# Mutating a minibinder against a DUF4258 protein

The target is a bacterial DUF4258 domain-containing protein.

Target sequence: MTNRPHTLDHDVSEEEVEDVLLHPGEDRLGGEGSRVALGKTAGGRYLRVVYVPDPAPSSVFIVTAYELKGKPLAAYKRRLRRKRRR

Starting binder: SILDELDLSPADRAAVARMSVGMAQRVVKILLREMADVAEDDEERQEILRKAEELIKGFSPKESVLLATSAMAEVLRVRRRKDRENQ

Here is the predicted structure of the unmutated complex.
């Protein structure tokens, strides 16, 4: 069994999703028991990863994962900058 | 079937096959919130939510898994279209 999360979006690799899940800049509750992770991959892309934690085995179900662009990216970066100013 | 029409790789099919009925229903609701977030106006948002209500009603457990898989693929198509429109 692989520990890597799987996504149906083949423009975003499983390695990129794993980068964000392991070191998110932000990870918060979504709806319906989901979580939302935002972060930067090793390659410099920013992703939004929506997932449901799997309590056993230690893994996750990836609902969707895609690159952050535009207003959502700008908003995320602004929130991250504010955390550092505190 | 809908799964056949989606042309899923064996890895994608294996991932989808692990969904329980309860997970599939949650996945649909989660994805519709994601699609509503990318909607550009209220009419598009309401259409997304209307499709959600219609799709969730009355589906058997097997149909719920197929619905979740279709919704996952549709969210990706919608998001990629919106990204191209913003170019």
């Amino acid at each position: 069994m692989t520990n890597r999360p799987h996504t149906l979006d083949h423009d975003v690799s499983e390695e990129e999703v794993e980068d964000v899940l392991l070191h998110p800049g932000e990870d918060r509750l979504g709806g319906e028991g989901s979580r939302v992770a935002l972060g930067k991959t090793a390659g410099g892309r920013y992703l939004r990863v929506v997932y449901v934690p799997d309590p056993a085995p230690s893994s996750v179900f990836i609902v969707t994962a895609y690159e952050l662009k535009g207003k959502p990216l700008a908003a995320y970066k602004r929130r991250l900058r504010r955390k550092r100013r505190r | 079937s809908i799964l056949d029409e989606l042309d899923l790789s064996p890895a994608d099919r294996a991932a989808v096959a692990r969904m329980s009925v309860g997970m599939a229903q949650r996945v649909v609701k989660i994805l519709l919130r994601e699609m509503a977030d990318v909607a550009e106006d209220d009419e598009e948002r309401q259409e997304i939510l209307r499709k959600a209500e219609e799709l969730i009603k009355g589906f058997s457990p097997k149909e719920s898994v197929l619905l979740a898989t279709s919704a996952m693929a549709e969210v990706l198509r919608v998001r990629r279209r919106k990204d191209r429109e913003n170019q």

Nothing here comes from a binding experiment: every structure and outcome is a computed prediction.

## 1. M23->I and I30->Q

The binder with M23->I and I30->Q is predicted to be a weaker hit than the starting design, which remains the running best. Both positions lie in the binder's second helix, where M23 rests against target V52 and I30 fits against target E32, S34 and V63. The mutant has no reliable placement, so its contacts are unknown. A polar glutamine may sit poorly beside V63, but the branched isoleucine at 23 could also be responsible.

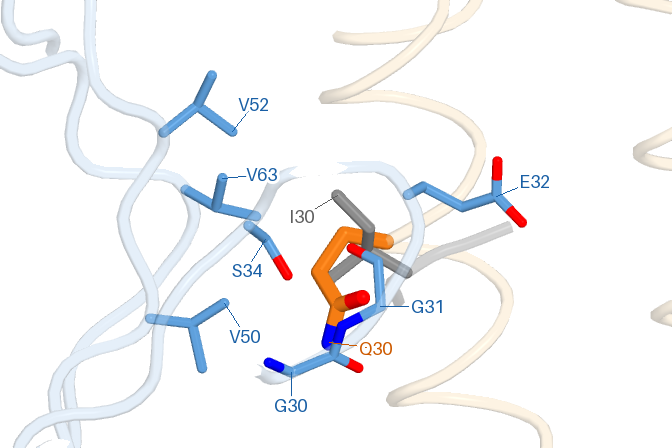
I30->Q near target E32, S34 and V63, with the old side chain in gray, the new one in orange and target residues in blue. The close-ups each come from a single predicted structure, whose polar contacts are dashed; some don't hold up in repeat predictions, and the text doesn't count them.

## 2. M19->Y and L76->Y

With M19->Y and L76->Y, the binder is expected to bind the target less avidly, and both mutations are dropped. M19, in a binder loop, leans on target F61, while L76, in the fourth helix, covers target L8 and D9. Tyrosine is bulkier and stiffer than either residue and could crowd these sites, though the mutant's docking is too uncertain to show it.

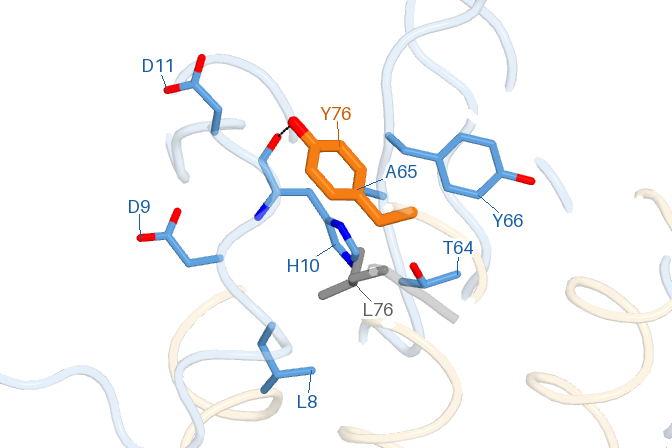
L76->Y, shown with target L8, D9 and Y66.

## 3. M19->F and E34->V

For M19->F and E34->V, predicted binding moves downward, so the running best stands. The binder's E34, in the second helix, forms a salt bridge with target R48 and a hydrogen bond with target Y66. Valine can make neither. That is a plausible cause, but the mutant finds no dependable position, and it also puts a rigid ring in place of the flexible methionine beside target F61.

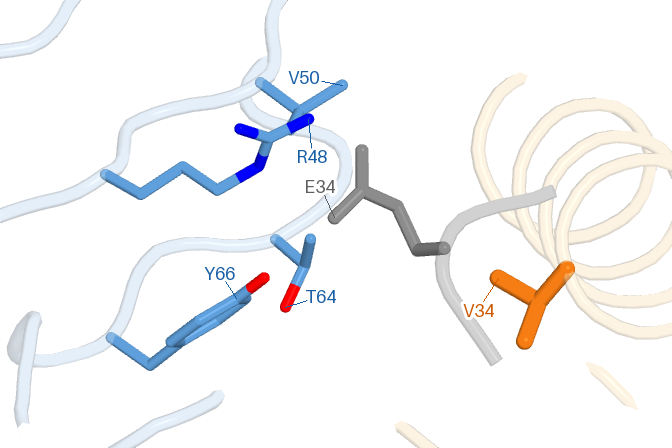
E34->V beside target R48 and Y66, with the mutant overlaid on the earlier design's pose.

## 4. K29->R and I30->R

Modeled here are K29->R and I30->R, which appear to impair binding severely and are discarded. The binder's K29 lies along target E32, and arginine preserves its charge. Replacing I30 is more drastic, bringing a long, charged side chain to a spot beside the nonpolar target V63. That makes I30->R the likelier culprit, although no trustworthy complex emerges to confirm it.

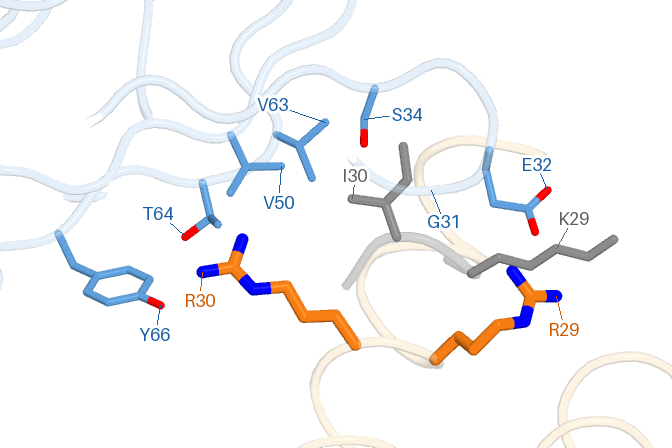
K29->R and I30->R near target E32, S34 and V63, with the mutant overlaid on the earlier design's pose.

## 5. A11->E and R26->K

The binder with A11->E and R26->K is computed to be a comparable hit to the running best, which stays in place. Position 11, in the first helix, only grazes target H6 as either residue. In the second helix, R26 donates a hydrogen bond to the backbone of target E32, whereas lysine merely brushes that residue. The bond therefore seems dispensable in this design.

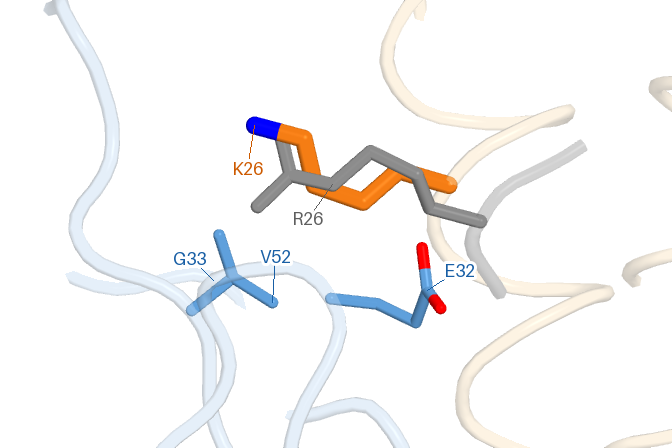
R26->K, shown with target E32, G33 and V52.

## 6. R26->Q and T69->S

With R26->Q and T69->S, the binder is predicted to bind far more avidly, and this mutant becomes the running best. Glutamine's amide keeps the hydrogen bond to the backbone of target E32. In the fourth helix, S69 meets target L8, where threonine had no lasting contact.

Other contacts change too. The binder's V38, M72 and L76 gather against target Y66, while D12 and A15 let go of target H6 and M23 leaves target V52. Perhaps the smaller serine lets the helices settle around the tyrosine ring, but neither mutation can be credited alone.

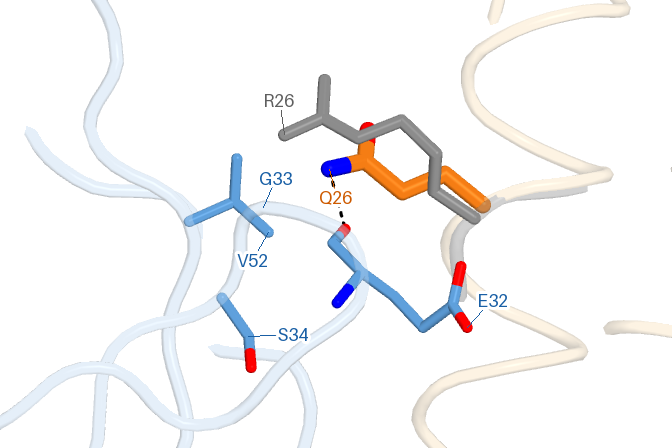
R26->Q, shown with target E32, S34 and V52.

## 7. M23->I and L31->K

Predicted binding goes steeply downward with M23->I and L31->K, and neither is kept. The binder's M23 now lies against target F61, which the shorter isoleucine scarcely reaches. L31, also in the second helix, covers target V63 and T64. Lysine still touches V63 and hydrogen-bonds to its backbone, but T64 is lost and the binder moves on the target. The new bond probably cannot repay the looser packing and the cost of putting a charge there.

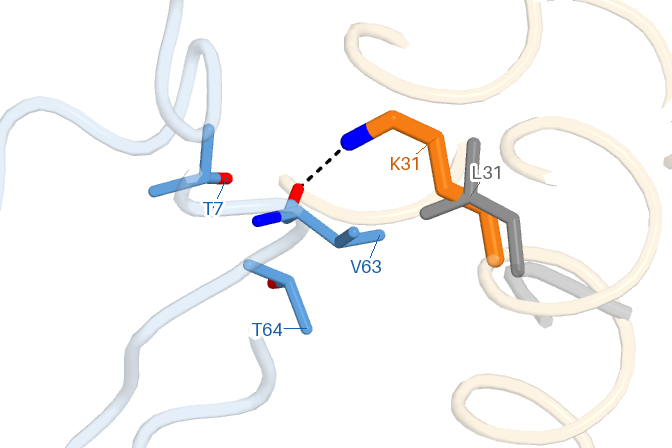
L31->K, shown with target V63 and T64.

## 8. M72->S

The mutation modeled next is M72->S, and it appears to impair binding greatly, leaving the running best unchanged. The methionine extends from the binder's fourth helix to target Y66, while serine makes no consistent contact. The binder repositions, and its R80 loses a salt bridge with target D11. As a lone mutation, this is good evidence that M72 matters, probably as a long nonpolar support for the interface.

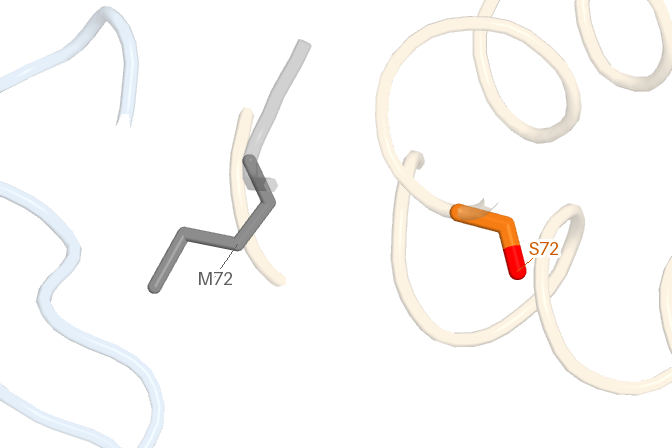
M72->S, with the previous binder overlaid on the new pose and no target residue near enough to draw.

## 9. A15->P and Q26->F

The binder with A15->P and Q26->F is predicted to be a much weaker hit than the running best and is set aside. Position 15 touches target P5 either way, but proline lacks a backbone NH and may distort the first helix. F26 lies against target E32 and V52, giving up the hydrogen bond to the E32 backbone. Since lysine lost that bond with little apparent cost, helix strain or the ring's bulk seems a better explanation.

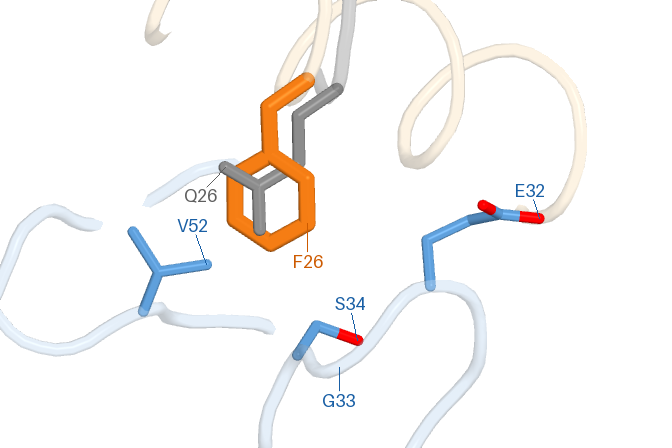
Q26->F, shown with target E32 and V52.

## 10. Q26->R and V27->I

With Q26->R and V27->I, the binder is expected to bind more avidly, making this the new running best. The restored arginine keeps the backbone hydrogen bond to target E32 and also lies along that residue. Next door, V27 touches only target F61, while isoleucine spans target V52, F61 and V63, although the binder's M23 loses its hold on F61. The extra carbon plausibly fills this hydrophobic patch better, but arginine may share the credit.

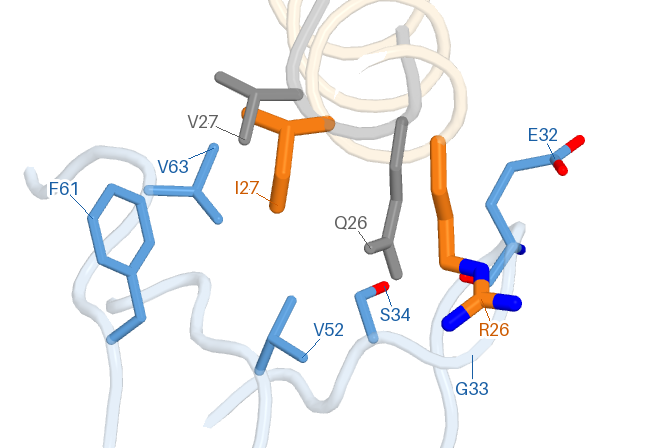
Q26->R and V27->I, shown with target E32, V52, F61 and V63.

## 11. E34->D

For E34->D, the direction of predicted binding is sharply downward, and glutamate stays. In the running best, E34 pairs with target R48, hydrogen-bonds to target Y66 and rests against target V50 and T64. Aspartate has the same charge but is one carbon shorter, and the mutant cannot be placed with any certainty. The site seems to need reach as well as charge, although aspartate's poorer fit in helices may contribute.

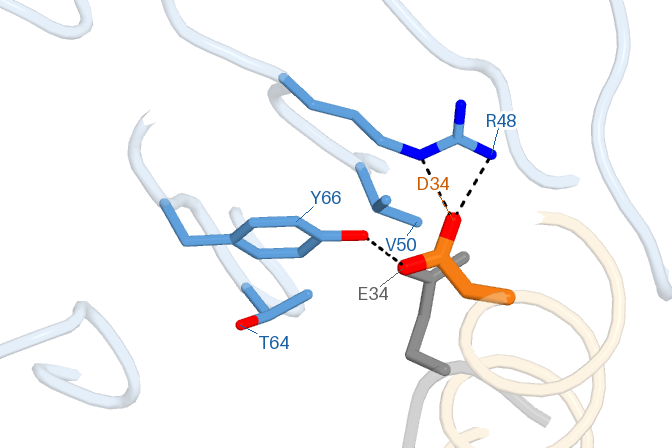
E34->D, shown with target R48, V50, T64 and Y66.

## 12. I27->T and L76->S

This model carries I27->T and L76->S, which appear to impair binding heavily and are not retained. The binder's I27 covers target V52, F61 and V63, and its L76 sits against target Y66. Both replacements are smaller and more polar, so they likely strip hydrophobic contact from both helices at once. With no settled binding mode, their shares cannot be separated.

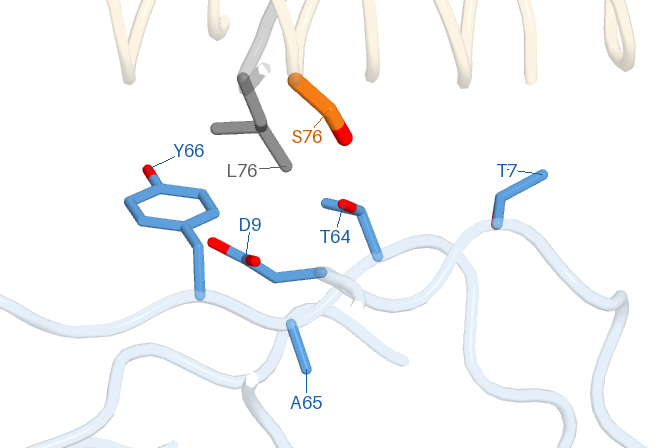
L76->S, shown with target D9, T64 and Y66.

## 13. D12->L

The binder with D12->L is computed to be a stronger hit than the running best and takes its place. By this stage D12, in the first helix, has no stable partner on the target. Leucine nestles against target H6 and F61, though the binder's R26 stops lying along target E32. This mutation acts alone, and the gain likely comes from trading an idle charge for a nonpolar surface against those rings.

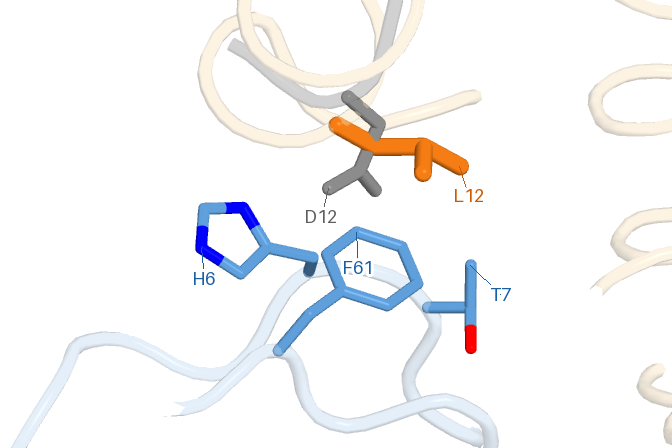
D12->L, shown with target H6 and F61.

## 14. I30->T and S69->N

With I30->T and S69->N, the binder is predicted to bind much less avidly, so both are dropped. T30 keeps target S34 and V63 but loses target E32. N69 hydrogen-bonds to target T7, where serine had no persistent contact in the running best.

Elsewhere, the binder's A15 and M23 pick up target P5 and V52, respectively, but R18 loses its salt bridge with target D54 and R26 its bond to the target E32 backbone. As with glutamine and arginine, a more polar residue at 30 may be the problem, though none was tested alone.

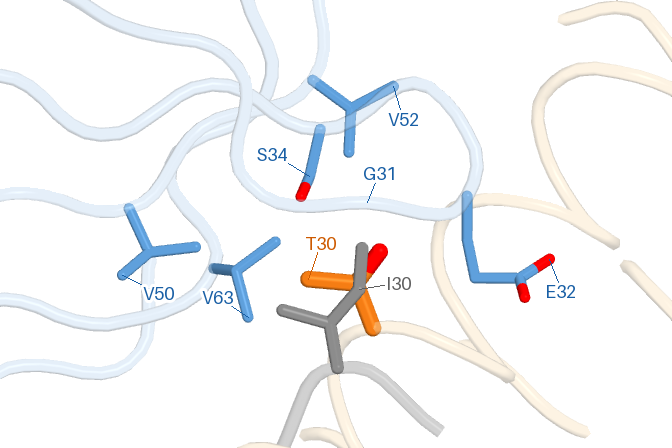
I30->T, shown with target E32, S34 and V63.

## 15. M23->R and M35->I

Predicted binding moves upward with M23->R and M35->I, and both enter the running best. The binder's M23 now only skims target V52 and P53. Arginine hydrogen-bonds to the P53 backbone and forms a salt bridge with target D54, which the binder's R18 relinquishes. Position 35, in the same helix, has no regular target contact before or after, so R23 is the likelier source of the gain.

Nearby, the binder's R26 trades its hydrogen bond for packing against target E32, and I27 loses target V63. The binder's S69 regains target L8, while its R79 comes close to the similarly charged target K69.

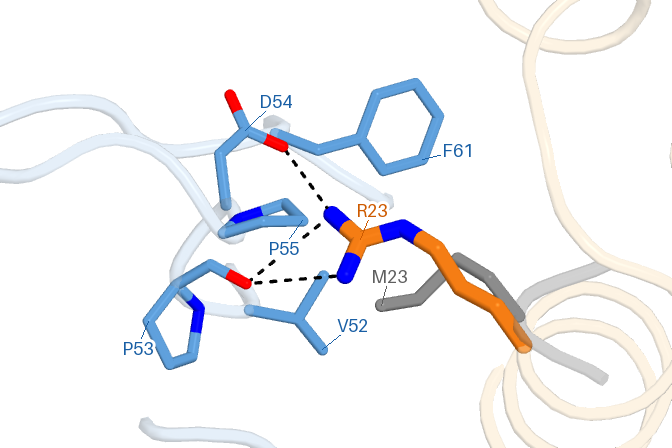
M23->R, shown with target V52, P53 and D54.

## 16. P10->G and E53->K

Modeled in this case are P10->G and E53->K, which appear to leave binding essentially unaffected and are not adopted. These positions, in the binder's first and third helices, do not engage the target in either form, which may explain the tolerance. The binder's L76 loses contact with target D9 at no evident cost.

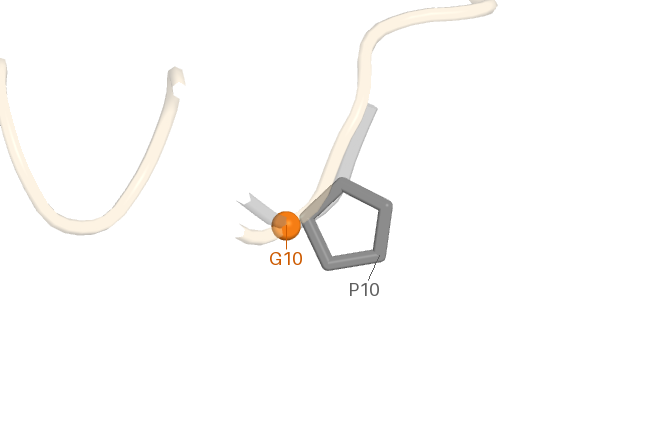
P10->G, with no target residue near enough to draw.

## What this target wants

The best design is mutant 15, predicted to bind far better than the start and with a confidently modeled interface. It carries D12->L, M23->R, V27->I, M35->I and T69->S.

Final binder: SILDELDLSPALRAAVARMSVGRAQRIVKILLREIADVAEDDEERQEILRKAEELIKGFSPKESVLLASSAMAEVLRVRRRKDRENQ

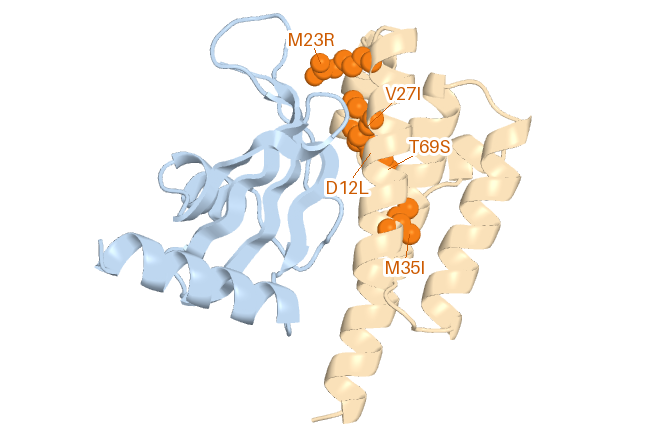
The whole final complex, with the target in pale blue, the binder in pale orange and side chains that differ from the start as orange spheres.

The predictions favor nonpolar, non-aromatic side chains over the target's strands. The binder's L12, A15, M19 and I27 surround target F61, and I30 and L31 cover target V63. V38, M72 and L76 meet target Y66, with M72 and a small serine at 69 against target L8. Single mutations give the clearest support to L12 and M72.

Around these patches, the predictions favor charges that reach their partners. Binder position 34 needs glutamate for target R48 and Y66, and arginine suits position 23 beside target P53 and D54. The binder's R80 and D83 also pair with target D9 and K69, respectively, though neither was varied. Position 26 accepts arginine, glutamine or lysine beside target E32.

The clearest things to avoid are shortening the binder's E34 or M72. Paired mutations also count, less directly, against polar residues at 27, 30, 31 and 76, aromatic rings at 19, 26 and 76, isoleucine at 23, asparagine at 69 and proline at 15.